The target was a TetR family transcriptional regulator from unclassified Pseudobutyrivibrio, possibly a single domain of it.

Target sequence: MARRKKEEAIVHQERIAEAAMELFKTKGISNTKMDEIAAAAGYGKATLYVYFKNKQEIISFLAYYSFSKLKDAIVQAVEVGNERKEIFLGVCKSIESFEKDYPDFFRMSLGNVTESIEPESKWAKFTYEVGEEINKIIIQYLEDGVSSRVFSKIDNYYEGIFRIWGMVSGLIMISGSKENYLKSETSFDREKFLEEGYVKIYETLLL

Starting nanobody (VHH) binder, numbered sequentially: DVQLVESGGGLVQPGGSLRLSCAASESTIRYYSMAWYRQGPGEQRELVAVIYTSGGTDYADSVKGRFTISRDNAKNMVYLLMSNLRPEDTAVYYCNRLLGTPWGQGTQVTVSS

Backbone model:
């Protein structure tokens, strides 16, 4: 019997969630069972149920966890960047990495996935709050640009951030879904395609 | 790396009050929901209070109505005002981002009759 150093519940929850995410990427959420998640995380099935009562609660935690990782990356981009364009591109790269690392939750954030979460779970509330925190960061970025007369006036900031998010996410989705097609038809470089697209989106903000 | 330093703990009689402080090394904490946790002897660390970036708050049932979490983003501070303290509130209190790691040293609160 493997005995681990006493650790907080959150550390065990994160370990289980990361194992679940890898299985979700390879075989899909519907095809992944609780005992497979336990085995991949290095736990017995009974131990898994100490932390999560069902797969839907794991999905709810992963929604929170993945959105939190996205927020961490966005905060870093805002704090590290020296110029408005650099910050914008850093935020776009954060969203790109979010899709790469948490593809099911990227799609969920766009409303494209009907995965069940535990609606009464504290993780659902925390996920909502993280989403609002992200929105607030981006709105403040836009407000700063407008007040500095670098960006054109924005009448409704919620609409503004969702237009940007839609455009960036659309580029990420189509360049991934159509990569093989584009490579067969042209000398397609996805990284260059995305970088140039993000710059074009940034340019739409300028006064 | 943001460092969080808890302070303001001490020995207090039942019914007393304390104000805990959490000083952050950087202003980046303003982007995060912040929380106080506590860990009693031989127990798991538990969430006590949350303050969201919106200013909304949530509390564990065991402390609701007695504890008040607040923040001052201009000073990079988070506070926990504890009133009507009970012996079962005895614990090391920790400040962190909501569900964040790692942990600071904490500040000891002892409620002793």
């Amino acid at each position: 019997m493997a005995r681990r150093k006493k650790e907080e519940a959150i550390v065990h929850q994160e370990r289980i969630a990361e194992a679940a995410m890898e299985l979700f990427k390879t075989k899909g959420i519907s095809n992944t069972k609780m005992d497979e998640i336990a085995a991949a995380a290095g736990y017995g099935k009974a131990t898994l149920y100490v932390y999560f009562k069902n797969k839907q609660e794991i999905i709810s935690f992963l929604a929170y966890y993945s959105f939190s990782k996205l927020k961490d990356a966005i905060v870093q981009a805002v704090e590290v960047g020296n110029e408005r364009k650099e910050i914008f591109l850093g935020v776009c790269k954060s969203i790109e990495s979010f899709e790469k690392d948490y593809p099911d939750f990227f799609r969920m954030s766009l409303g494209n996935v009907t995965e069940s979460i535990e609606p009464e779970s504290k993780w659902a509330k925390f996920t909502y709050e993280v989403g609002e925190e992200i929105n607030k960061i981006i709105i403040q970025y836009l407000e700063d640009g407008v007040s500095s007369r670098v960006f054109s006036k924005i009448d409704n900031y919620y609409e503004g951030i969702f237009r940007i998010w839609g455009m960036v996410s659309g580029l990420i989705m189509i360049s991934g879904s159509k990569e093989n097609y584009l490579k067969s038809e042209t000398s397609f470089d996805r990284e260059k395609f995305l970088e140039e697209g993000y710059v074009k989106i940034y340019e739409t903000l300028l006064l | 790396d943001v460092q969080l330093v808890e302070s303001g703990g001490g020995l207090v009689q039942p019914g007393g009050s304390l104000r805990l402080s959490c000083a952050a090394s950087e202003s980046t904490i303003r982007y995060y929901s912040m929380a106080w946790y506590r860990q009693g002897p031989g127990e798991q660390r538990e969430l006590v209070a949350v303050i969201y970036t919106s200013g909304g708050t949530d509390y564990a049932d065991s402390v609701k109505g007695r504890f008040t979490i607040s923040r001052d983003n201009a000073k990079n501070m988070v506070y926990l005002l504890m009133s009507n303290l009970r012996p079962e509130d005895t614990a090391v209190y920790y400040c962190n981002r909501l569900l964040g790691t790692p942990w600071g040293q904490g500040t000891q609160v002892t409620v002793s009759s």

All structures and binding outcomes here were predicted by computation, and none was measured.

The first step made Y31V in CDR1, Y52F in CDR2 and L99F in CDR3 of the starting binder, whose placement on the target was too uncertain to assign contacts. The combination was expected to hurt and was dropped. The variant could not be placed reliably either, so contacts offered no explanation.

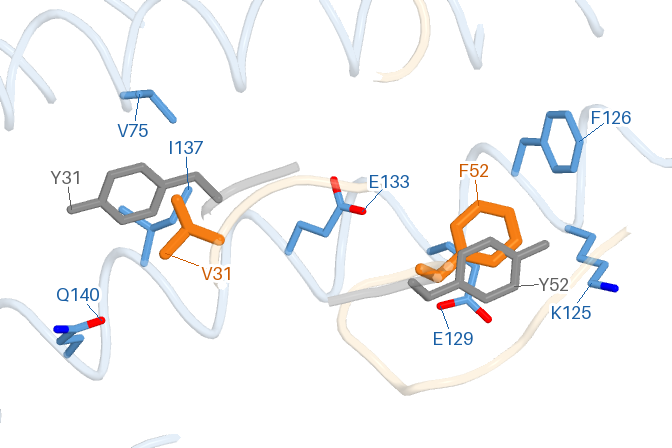
Binder substitutions Y31V and Y52F near target V75, F126, E129 and I137, with old side chains gray, new ones orange and target residues blue. Here and below, any dashes link polar atoms that lie close in one sampled model; the text counts only contacts that most of the models share.

Step 2 returned to the starting binder with T28I and S33G in CDR1 and L99F in CDR3, again with no known contacts to lose. Together they were expected to enhance affinity greatly, making this the best design so far. A defined interface appeared: I28 lay against target V75, the G33 backbone hydrogen-bonded to target E133, and F99 nestled among target I10, Y64, W123 and F126. The phenyl ring plausibly suited that largely aromatic patch, although no substitution could be credited alone.

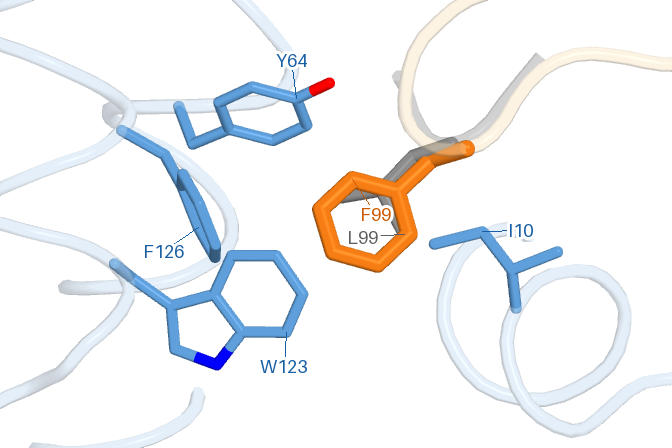
Binder substitution L99F with target I10, Y64, W123 and F126.

Step 3 tried I28Y and Y32I in CDR1 with D58V in CDR2. I28 had touched target V75, Y32 had rested on target K71 and V75 while hydrogen-bonding to D72, and D58 had grazed target K125. A large drop in affinity was expected, and the set was discarded. No dependable binding geometry remained. Losing the ring and hydroxyl of Y32 was one possible cause.

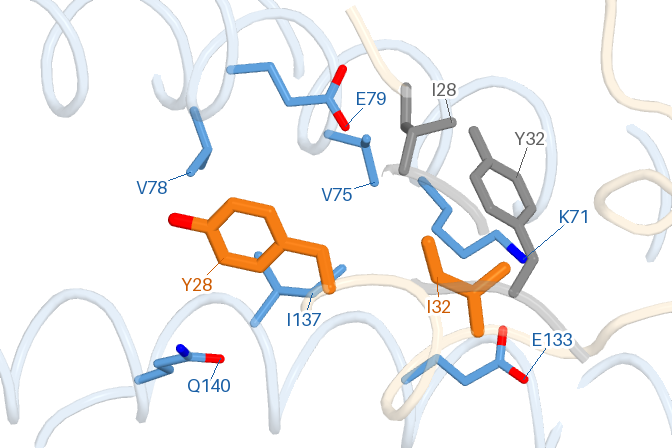
Binder substitutions Y32I and I28Y near target K71, V75, V78 and E79.

Step 4 made Y31K alone. This CDR1 tyrosine had contacted target V75, E79 and I137, with hydrogen bonds to E79 and, through its backbone, to K71. The substitution was expected to hurt severely and was not kept. The binder's position became uncertain. Although lysine could in principle pair with target E79, it probably could not replace a broad ring over the nonpolar residues.

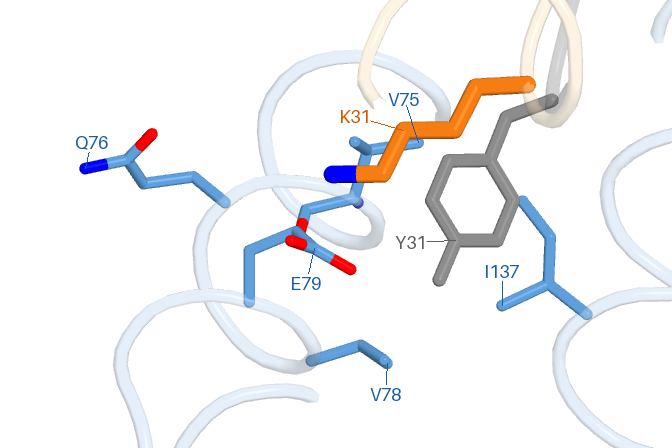
Binder substitution Y31K, overlaid on the earlier design's pose, near target V75, E79 and I137.

Step 5 tested Y32K, replacing the neighboring tyrosine that contacted target K71, V75 and D72. Affinity was expected to fall sharply, so tyrosine stayed. The model again gave no reliable placement. Lysine likely sacrificed the ring's packing and brought a positive charge close to target K71.

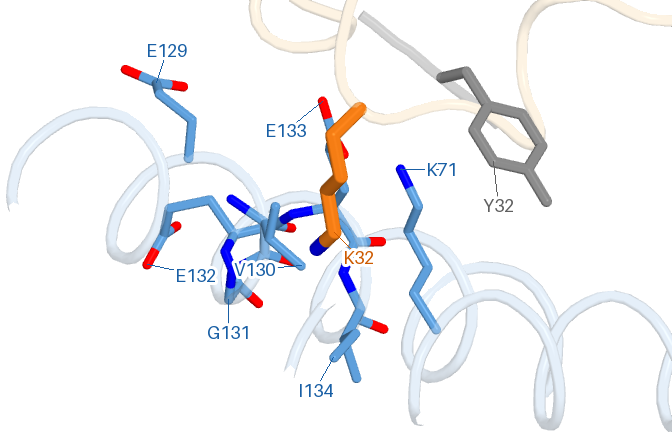
Binder substitution Y32K, overlaid on the earlier design's pose, near target K71, V130 and E133.

Step 6 combined I28M, G33S and Y52W. I28 had met target V75, the G33 backbone had bonded to target E133, and Y52 had lain against target K125, F126 and E129. These changes were expected to hurt considerably and were set aside. The complex was no longer well defined. Added bulk at binder position 33 or 52 might have crowded the target helix, but the effects were not separable.

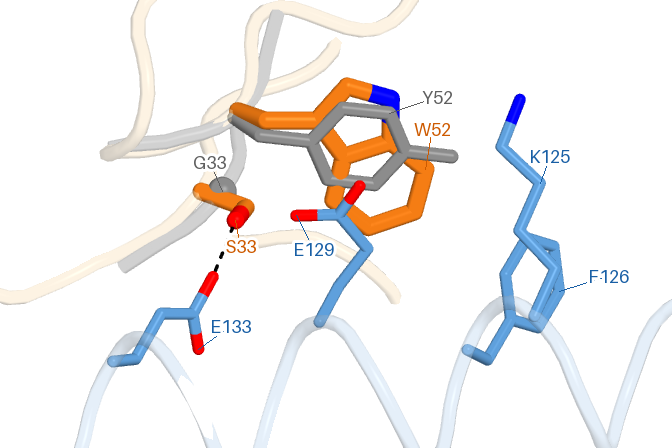
Binder substitutions Y52W and G33S near target K125, F126, E129 and E133.

Step 7 made Y52F alone, removing the hydroxyl from the CDR2 ring beside target K125, F126 and E129. This was expected to help, and the variant became the best design so far. F52 kept its contacts with F126 and E129 but left K125. Binder L47 and V50 now reached target F126, and the T53 backbone gained a hydrogen bond to target E133. The smaller ring may have let CDR2 settle closer to the helix.

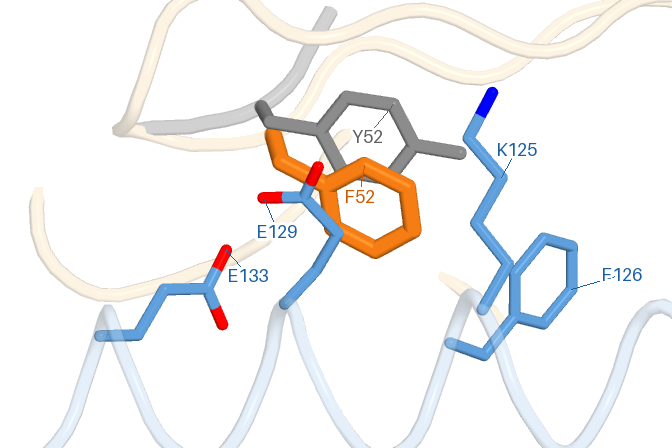
Binder substitution Y52F with target K125, F126, E129 and E133.

Step 8 paired Y31L with V50T in CDR2. Y31 had engaged target K71, V75, E79 and I137, while V50 had leaned on target F126. The pair was expected to reduce affinity substantially and was rejected. L31 retained the backbone bond to K71 and the V75 contact but lost E79 and I137, and T50 only brushed F126. Binder R30 lost its salt bridge to target E79, and Y32 its bond to target D72, although binder R97 gained a salt bridge there. Leucine probably lacked tyrosine's reach, and polar threonine may have suited the target's phenyl ring less well.

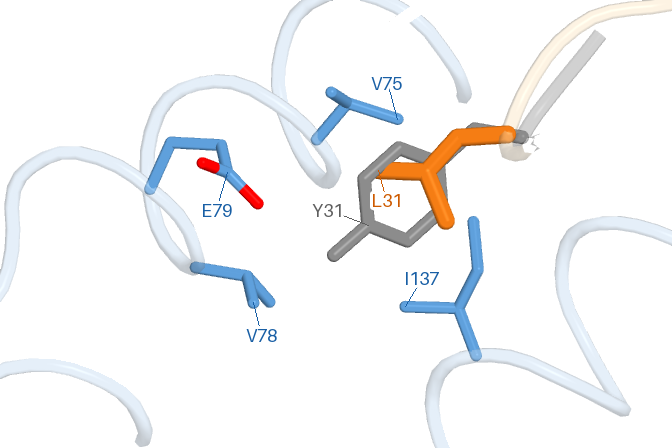
Binder substitution Y31L with target V75, V78, E79 and I137.

Step 9 introduced T53D in CDR2 and G100S in CDR3. T53 had touched target E133 and made backbone hydrogen bonds to E133 and K136, whereas G100 had no consistent contact. The two were expected to enhance affinity, and both entered the best design so far. D53 preserved the backbone bonds and added packing and a salt bridge with target K136. Binder S54 also reached target E132 and I28 met target E79, while L98 left target Y64. S100 stayed clear of the target, so the new charge pair was the likelier explanation, though it was not tested alone.

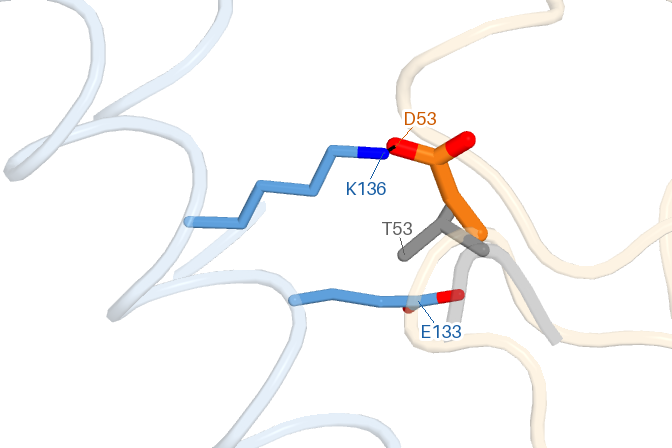
Binder substitution T53D with target E133 and K136.

Step 10 made R30K and G33A in CDR1 together with D53V. R30 and D53 had formed salt bridges with target E79 and K136, respectively, and the G33 backbone had bonded to target E133. The set was expected to hurt badly and was not retained. K30 made no lasting contact, A33 only skimmed target K71 and E133, and V53 kept its packing and backbone bond to K136 without the salt bridge. Both backbone bonds to E133 also disappeared. These polar losses probably acted together.

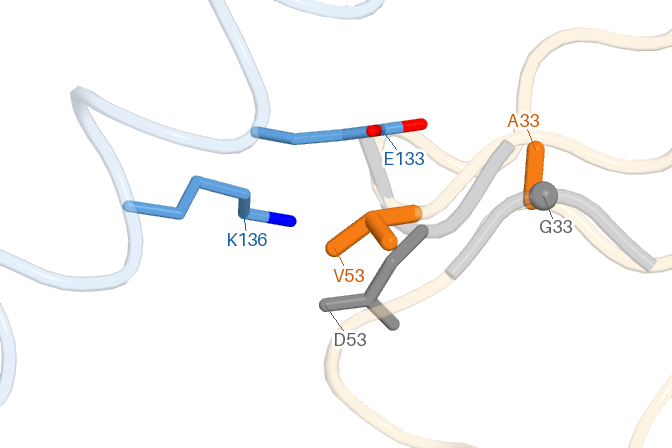
Binder substitutions D53V and G33A with target E133 and K136.

Step 11 tried I28L and F52Y. By then I28 lay against target E79, and F52 against target F126, E129 and E133. Much lower affinity was expected, and neither was adopted. L28 still touched E79, but Y52 lost E133. Binder S54, T57 and D58 also lost contacts with target E132, K125 and F126, respectively. In line with step 7, the hydroxyl may have displaced CDR2, although leucine could have contributed.

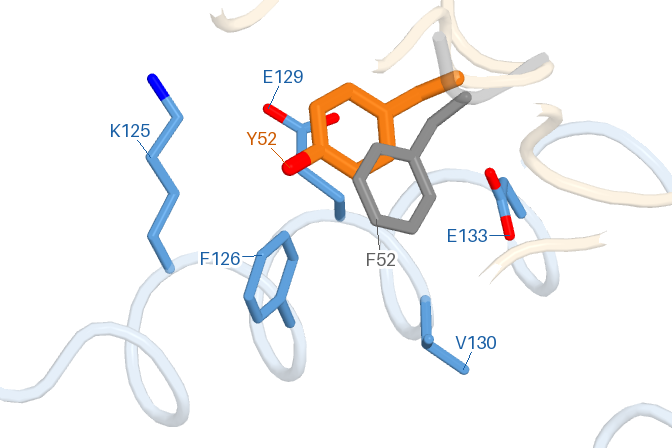
Binder substitution F52Y with target K125, F126, E129, V130 and E133.

Step 12 combined G33I, F52Y and D58E. G33 had bonded to target E133, F52 had contacted target F126, E129 and E133, and D58 had touched F126 and formed a salt bridge with target K125. The changes were expected to reduce affinity greatly and were abandoned. I33 touched E133 without the backbone bond, Y52 retained only E129, and E58 kept the salt bridge but left F126. Binder D53 now sat near the like charge of target E133. The larger side chains likely disturbed the loops' fit.

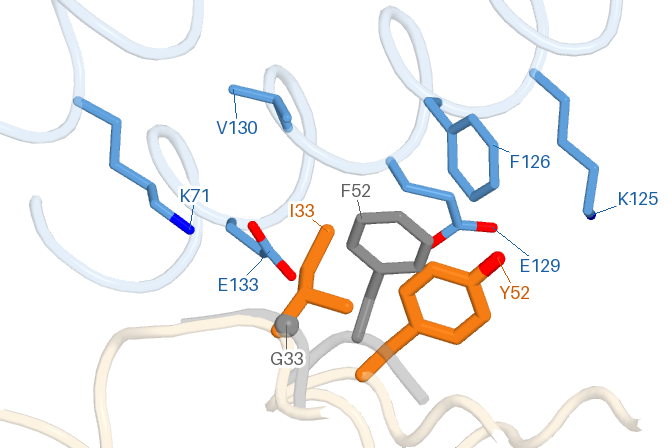
Binder substitutions F52Y and G33I with target K71, F126, E129 and E133.

Step 13 made F52P, removing the phenyl ring that met target F126, E129 and E133. This was expected to hurt greatly, and phenylalanine remained. P52 held no persistent contact, and binder D53 and S54 lost hydrogen bonds to target E133 and E129, respectively. Proline was probably too short and may also have distorted the loop.

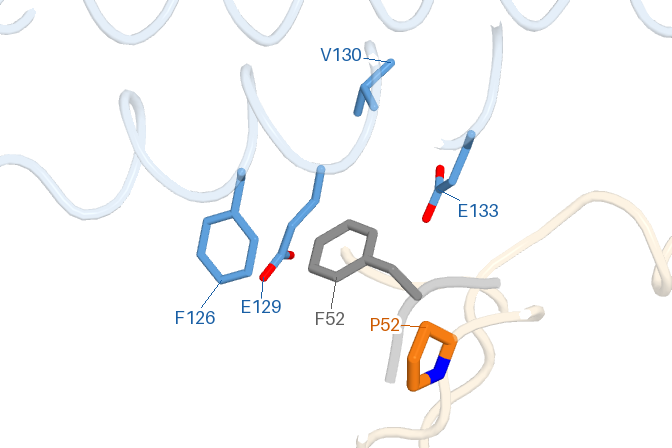
Binder substitution F52P with target F126, E129, V130 and E133.

Step 14 replaced the same ring with a branched hydrophobic side chain, F52I. A steep loss of affinity was expected, so it was not carried forward. The binder could no longer be positioned with confidence, suggesting that the site needed a flat ring as well as nonpolar character.

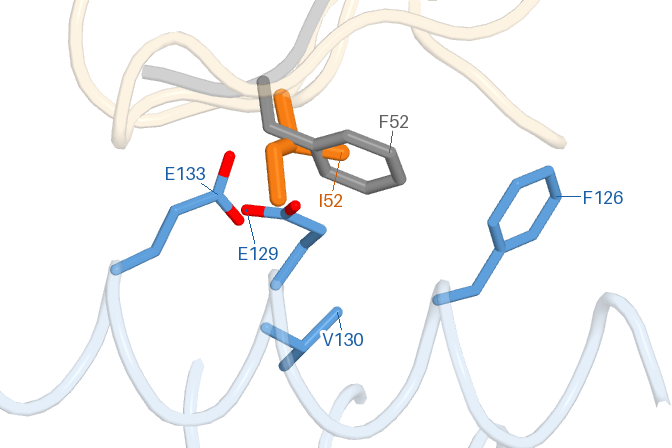
Binder substitution F52I, overlaid on the earlier design's pose, near target F126, E129 and E133.

Step 15 made Y31R, G33K and, in CDR2, T57A. Y31 had engaged target K71, V75, E79 and I137, while the G33 and T57 backbones had bonded to target E133 and K125, respectively. The trio was expected to hurt severely and was discarded. No trustworthy arrangement emerged. Despite the nearby target glutamates, long basic side chains probably could not stand in for tyrosine's ring or glycine's compactness.

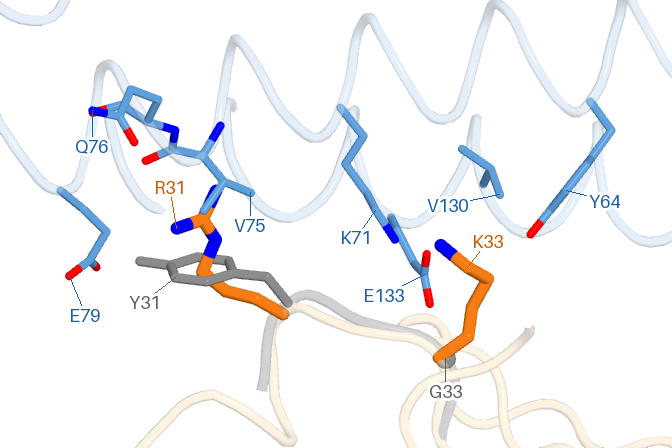
Binder substitutions Y31R and G33K, overlaid on the earlier design's pose, near target K71, V75, E79 and E133.

Step 16 paired D53V with D58E. D53 had made backbone bonds to target E133 and K136 and a salt bridge with K136, while D58 had paired with target K125 and touched F126. The variant was expected to bind far more weakly and was dropped. V53 still touched E133 and K136 but lost its polar interactions. E58 kept the salt bridge but left F126, and binder T57 lost its bond to K125. Removing the charge at position 53 likely mattered, though the longer glutamate may have shared the blame.

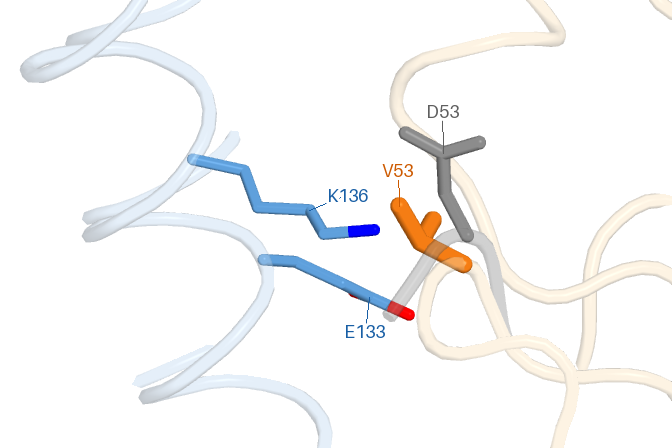
Binder substitution D53V with target E133 and K136.

The best design overall came from step 9 and carried T28I, S33G, Y52F, T53D, L99F and G100S. It had a confidently modelled interface and was expected to bind far better than the starting nanobody.

Final sequence: DVQLVESGGGLVQPGGSLRLSCAASESIIRYYGMAWYRQGPGEQRELVAVIFDSGGTDYADSVKGRFTISRDNAKNMVYLLMSNLRPEDTAVYYCNRLFSTPWGQGTQVTVSS

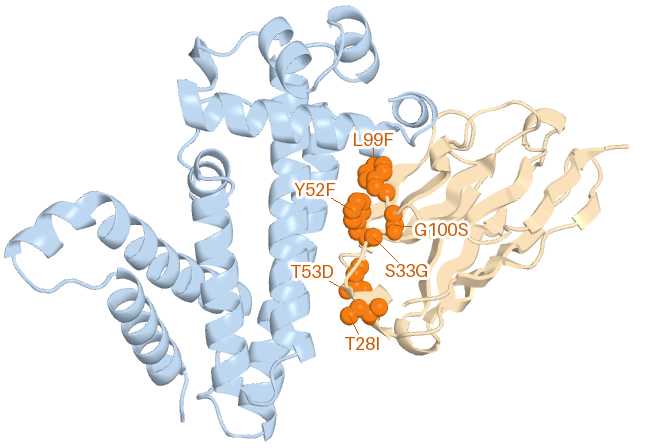
The final complex, with the target pale blue, the binder pale orange and side chains that differ from the start as orange spheres.

The predictions favored a binder with aromatic rings against the target's helices and complementary charges around them. In CDR1, they favored tyrosine at 31, spanning target V75, E79 and I137, and at 32, beside target K71, D72 and V75. In CDR2, they favored phenylalanine at 52 against target F126, E129 and E133. Support from combined substitutions extended to F99 in the target's I10, Y64, W123 and F126 patch, glycine at 33 next to target E133, and nonpolar I28 and V50. The preferred charge pairs joined binder R30, D53 and D58 to target E79, K136 and K125, respectively, while framework R45 paired with target E8 but was never varied.

The predictions most clearly disfavored lysine at binder position 31 or 32, and tyrosine, proline or isoleucine at 52. Less directly, they argued against any side chain at 33, tryptophan at 52, valine at 53 and a longer acid at 58.